# Editing a minibinder against a stress-response A/B barrel protein

The target was a bacterial stress-response A/B barrel domain-containing protein.

Target sequence: MTIRHIVFWKLSAVTPRKKAVDAAGVASRLEALVGVVPEIRALTVGPDVAGDENWDMALIVDVDDLDALARYQAHPDHRAAGAFIRTVVTDRLAVDLAV

Starting binder sequence: SLSPAEKAAEIARLLKINMAKKEAYKEAIEFLKANIDDDGGDADDDDDAFSRNSGMSNKEKIKRLTKGYKLNKKAIKRLAQ

Computed backbone of the complex, before any changes:
């Protein structure tokens, strides 16, 4: 069994330059978890190229099961990334799938 | 400025990311439609509303994700040209 944790964000920034900076900050912090958080089987994160009207970012993380998801989310480095993300997002949508 | 090779590499990178996002939109929408009534009533829960669903029903999630899916597909077409 694999759990796919999918998250979409809208960024709070109103200028394209600040939005790009904030998107890079979110992506770099989440990408840094790979190899640090052993539960991560695969991680993809990045900005949307569809323009300003779409969700600004998406994260896709594969973990082994729900217990692994909980350990990933509780990991100190994940919590630090989350603290930063909370300062730059206005909307969040998350879905957990069995794949 | 970027060379032609550097521009092509950046377009390929963006295509890879946004094709993965396209599949995530599709999977999330299919899951939410199958679980339309399981939204959990998290809107006013003060425990973890920000960290999870931000008070959004599954119907509202489907609405927003369907718009995002359509826009993402359009953007992939533009990048692939």

All structures and outcomes here came from computation, and none from experiment.

## N18→W and S54→E

Swapping in N18→W and S54→E gave a weaker predicted binder than the starting design, the first baseline. In the binder's first helix, N18 had rested against target V49 and hydrogen-bonded to its backbone, while loop residue S54 had no consistent partner. The variant could not be placed reliably. Bulky tryptophan may have disrupted that bond, though S54→E could also have contributed.

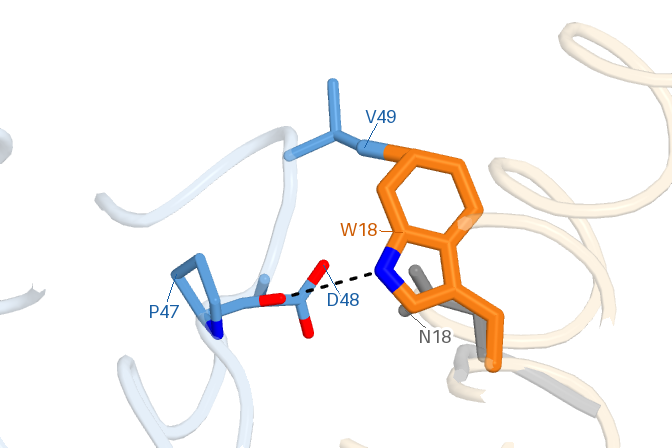
N18→W beside target P47, D48 and V49, with the old side chain gray, the new one orange and target residues blue. Throughout, dashed lines are the polar contacts of just the one model drawn; a bond that most other predictions lack is treated as absent in the text.

## A20→I, K21→G, A28→F and R52→D

The binder with these edits was a far weaker predicted hit than the baseline. Along the first helix, A20 had grazed target T44 and I60, K21 had formed a salt bridge with target D48, and A28 had sat against target V95. Loop residue R52 had no stable contact. The new arrangement was uncertain, but glycine cannot form a salt bridge and tends to loosen helices, and the larger side chains may have crowded the target.

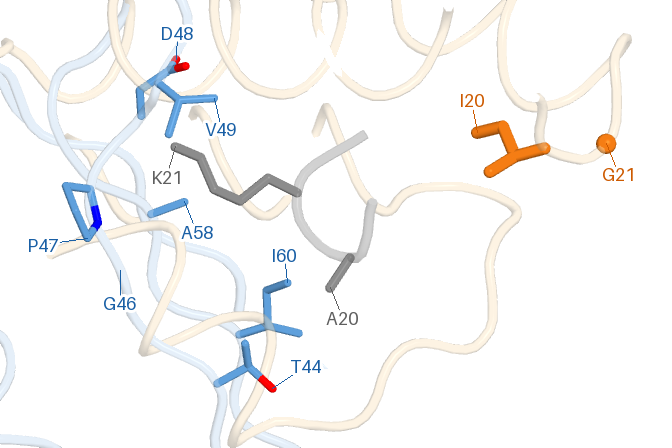
K21→G and A20→I, overlaid on the earlier pose, near target T44, D48, A58 and I60.

## K61→W and L65→V

In this model, K61→W with L65→V appeared to leave the binder worse at binding. Both original residues, in the second helix, had leaned on target L93, and L65 also reached target F8. No dependable binding mode emerged. Valine, shorter and less suited to helices, may have underfilled this hydrophobic patch, or tryptophan may have fitted poorly.

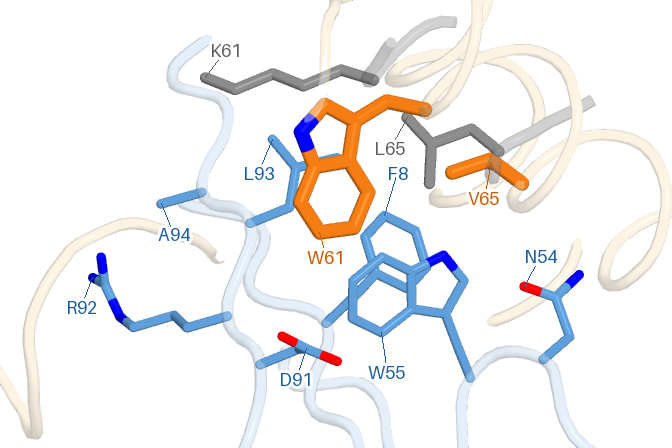
L65→V and K61→W with target F8, W55 and L93.

## E27→Q and N72→L

As far as predicted binding went, E27→Q with N72→L was beneficial, and this variant became the baseline. In the first helix, Q27 replaced a salt bridge to target R4 with a hydrogen bond and stayed against target L97, so a neutral amide apparently sufficed. In the second helix, L72 only skimmed the target loop around D48, much as asparagine had. These contacts did not clearly explain the gain.

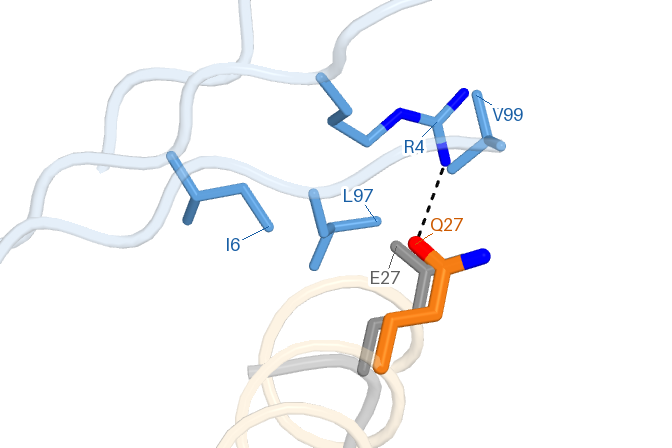
E27→Q near target R4, I6, L97 and V99.

## F31→Y, F50→A, L71→F and A75→L

Owing to these edits, the modelled complex weakened greatly. In the binder's loop, F50 had nestled among target W9, L30, L59, H78 and I85, whereas alanine made no lasting contact. Y31 still met target V95 and L97, F71 shifted from target E53 and N54 to A50, and L75 kept only target V49. The binder's L14 and N18 also lost hold of V49. Emptying a largely hydrophobic pocket was a plausible cause, though not an isolated one.

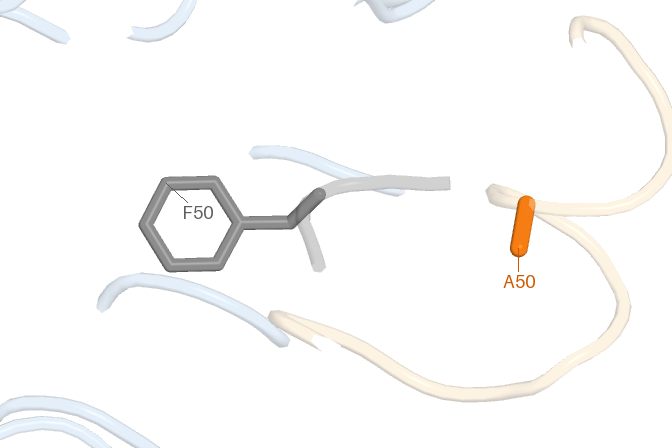
F50→A, with the old binder overlaid on the new pose.

## N18→W, A24→Y, D48→W and F50→W

Predicted binding, given these edits, dropped sharply, and no trustworthy placement remained. The binder's N18 had bonded to target V49, A24 had fitted against target I6 and I60, D48 had brushed target R86, and F50 had occupied its pocket. Each replacement was a larger aromatic residue, which suggested crowding at one or more sites.

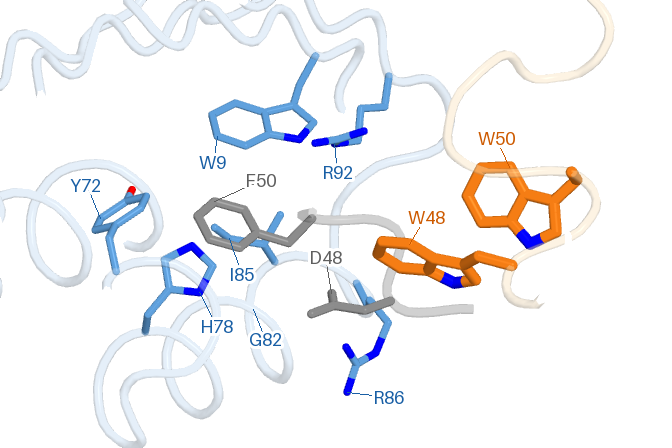
F50→W and D48→W, overlaid on the earlier pose, among target W9, H78, I85 and R86.

## I17→R, D48→F, F50→D and K61→Q

Introducing these edits left a much weaker predicted binder. I17 and the binder's D48 had made only glancing contacts, while K61 had touched target L93 and hydrogen-bonded to the backbone of target A94. The new contacts could not be established. F50→D was a natural suspect, since burying a charge in a hydrophobic pocket is costly, but the other edits may have shared the blame.

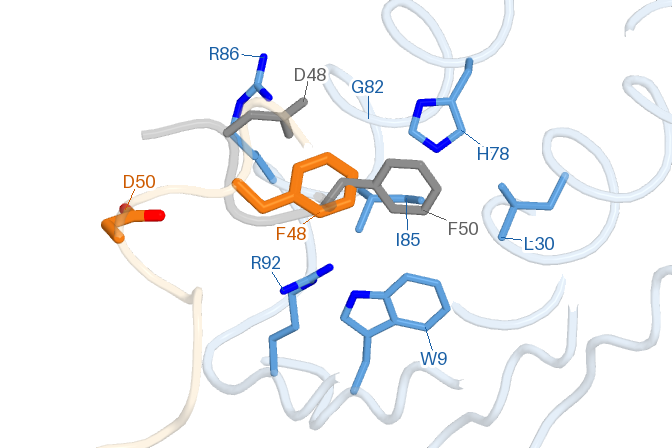
D48→F and F50→D near target W9, L30, H78, I85 and R86.

## K21→I

The binder with K21→I was a far stronger predicted hit and became the baseline. In the previous baseline, this first-helix lysine had hydrogen-bonded to the backbone of target G46 and P47 and lain against target D48 and A58. Isoleucine kept only A58, while the binder's L14 gained contact with target P47. A compact hydrophobic side chain probably suited this spot because lysine's bonds did not repay the cost of stripping water from its charge.

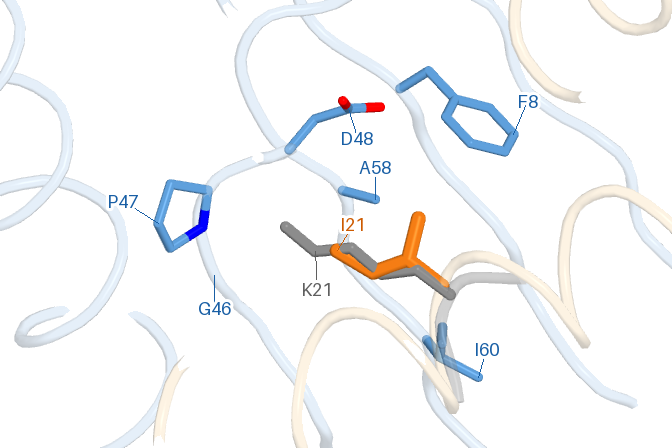
K21→I among target G46, P47, D48 and A58.

## A49→D

In this model, A49→D appeared to leave binding no better or worse, and it was not kept. Both side chains at this loop position only grazed target R86. A nearby opposite charge was not enough to produce a salt bridge.

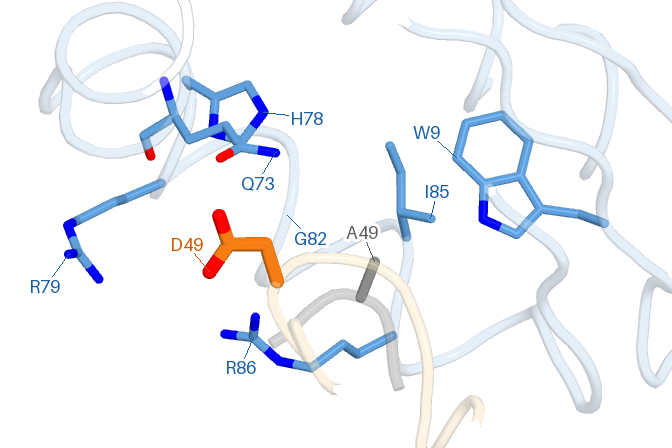
A49→D near target H78, G82 and R86.

## F31→M

For predicted binding, F31→M was neutral, so phenylalanine stayed. In the first helix, F31 had covered target V95 and L97. Methionine reached only L97, and the binder's L32 also lost V95. This edge of the interface seemed to tolerate a slimmer hydrophobic side chain.

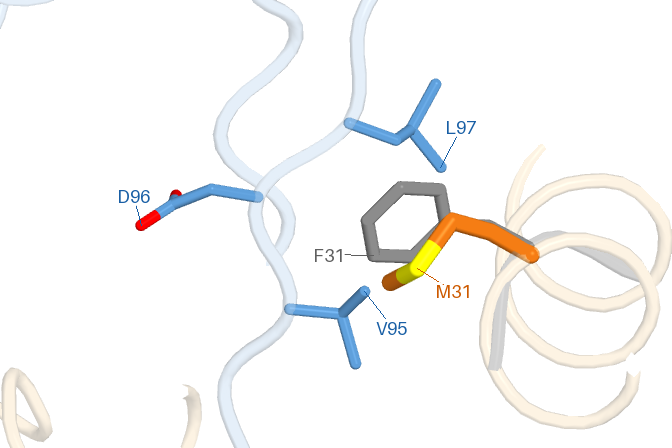
F31→M beside target V95, D96 and L97.

## L14→D and Y25→F

With L14→D and Y25→F, the modelled complex weakened. In the first helix, D14 gave up leucine's contacts with target P47 and V49. F25 still lay against target F8 and W55 but lacked the hydroxyl that had bonded to target D48 and N54. Meanwhile, target R92 traded contact with binder S51 for a salt bridge with binder D47. Either edit could have accounted for the decline.

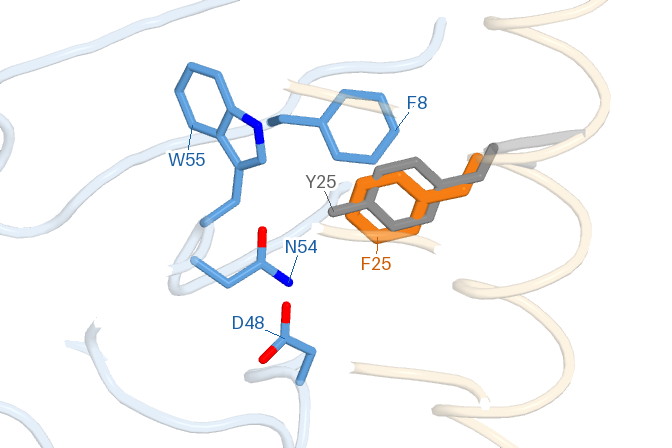
Y25→F with target F8, D48, N54 and W55.

## R52→V, N53→D, L72→N and A75→G

Predicted binding rose with these edits, and all were carried into the baseline. In the second helix, the restored N72 now rested against target D48 and hydrogen-bonded to it, while G75 loosened alanine's contact with target V49 and A50. In the loop, V52 skimmed target V89 through R92, where arginine had grazed only T90, and D53 lost asparagine's bond to target D91. The new N72 bond may have helped, but no edit was tested alone.

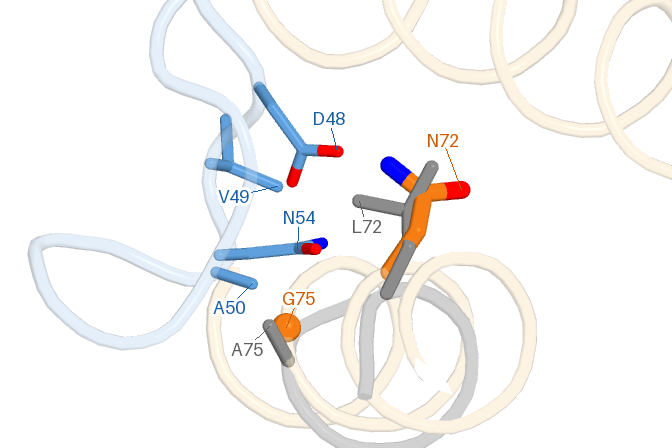
L72→N and A75→G beside target D48, V49, A50 and N54.

## Y25→V

Swapping in Y25→V produced a far weaker predicted binder. Valine still touched target F8 but lost target W55 and the hydrogen bonds to target D48 and N54. Farther away, binder F50 slipped from target H78, G82 and I85 toward V89, and a new salt bridge between binder D53 and target R92 did not compensate. Tyrosine's reach apparently helped seat the whole binder.

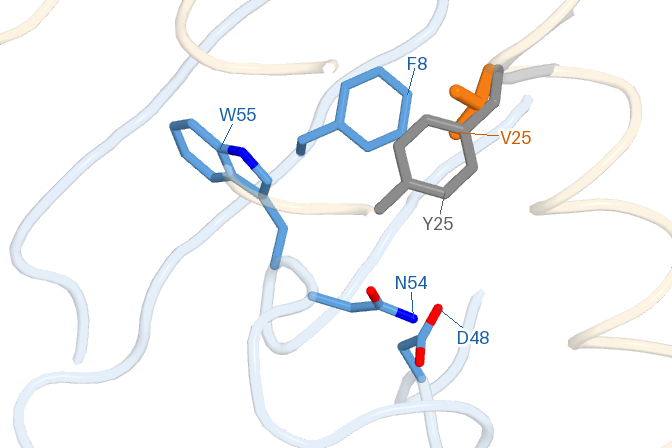
Y25→V with target F8, D48, N54 and W55.

## A28→L

The binder with A28→L was a weaker predicted hit than the baseline. This first-helix alanine had touched target V95. Leucine added target I6 and L97, but binder K61 lost its hydrogen bond to the backbone of target A94. The extra bulk may have nudged the helices out of position, outweighing the added contact.

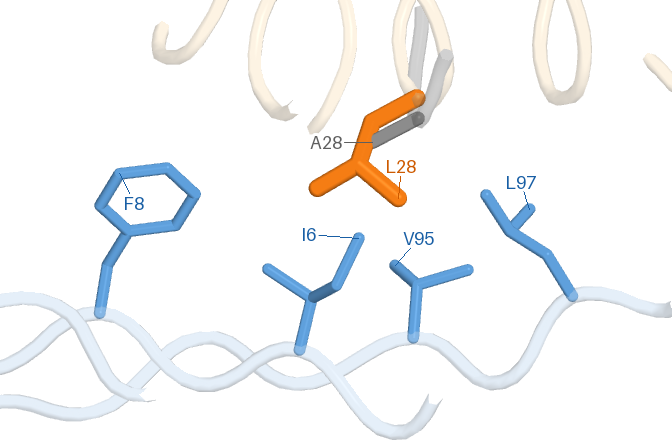
A28→L among target I6, F8, V95 and L97.

## A24→V and L65→K

In this model, A24→V with L65→K appeared to leave the binder far worse at binding. A24 had faced target I6 and I60, and L65 had covered target F8 and L93. With the variant's position unresolved, crowding by valine and burial of lysine's charge both remained plausible explanations.

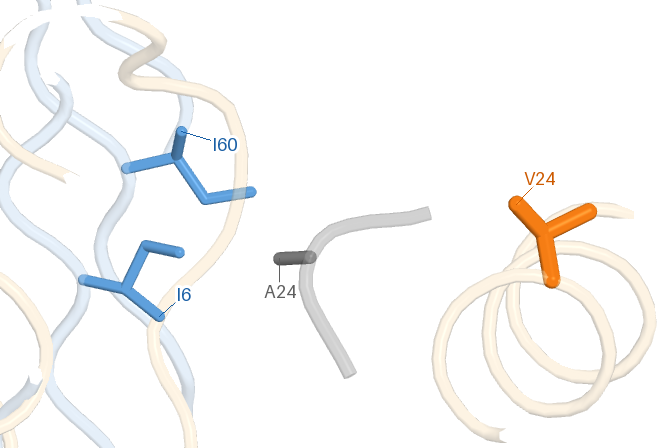
A24→V, overlaid on the earlier pose, against target I6 and I60.

## A24→D and Y25→A

As far as predicted binding went, A24→D with Y25→A was severely detrimental, and no reliable complex emerged. Aspartate put a charge at a position that had faced hydrophobic target I6 and I60. Alanine removed the ring that had met target F8 and W55, along with its hydrogen-bonding hydroxyl. Both edits probably hurt.

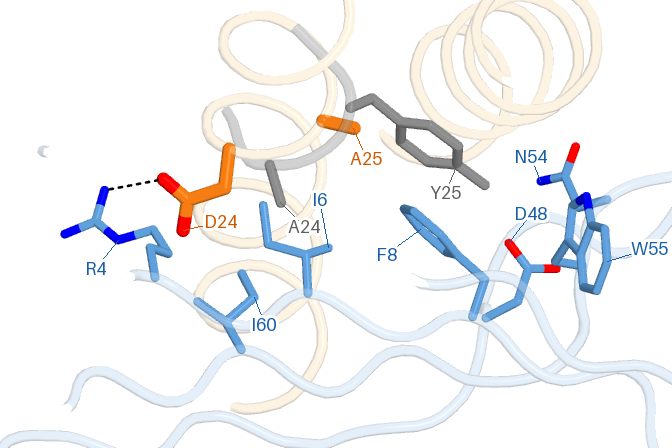
Y25→A and A24→D near target I6, F8, D48, N54, W55 and I60.

## The resulting design and what the target favored

The best design carried K21→I, E27→Q, R52→V, N53→D and A75→G. It was predicted to bind far better than the start, with a confidently modelled interface.

Final binder sequence: SLSPAEKAAEIARLLKINMAIKEAYKQAIEFLKANIDDDGGDADDDDDAFSVDSGMSNKEKIKRLTKGYKLNKKGIKRLAQ

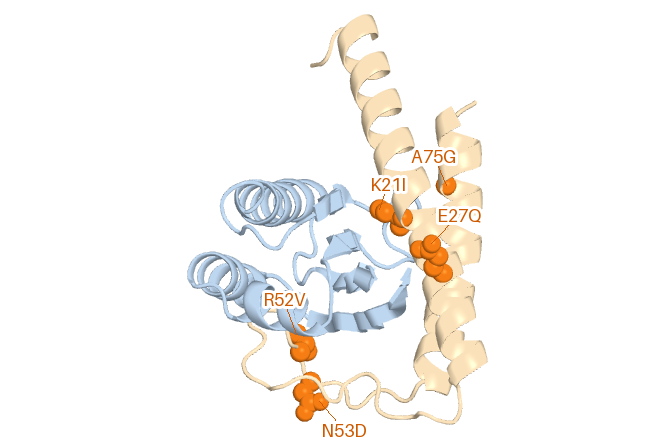
The whole final complex, with the target pale blue, the binder pale orange and side chains that differ from the start as orange spheres.

The predictions favored a closely fitted hydrophobic face against the target's strands. On the binder, that meant isoleucine at 21, small alanines at 24 and 28, leucine at 65, and phenylalanine or methionine at 31. Tyrosine at 25 supplied both ring packing and hydrogen bonds, and phenylalanine at 50 filled the pocket by target W9. The binder's N18, Q27, K61, R64 and N72 added polar contacts around this core.

The models disfavored shrinking Y25 or enlarging A28. Less certainly, because the edits came in groups, they also argued against adding bulk at 18 or 24, resizing F50, or placing charge at 24, 50 or 65.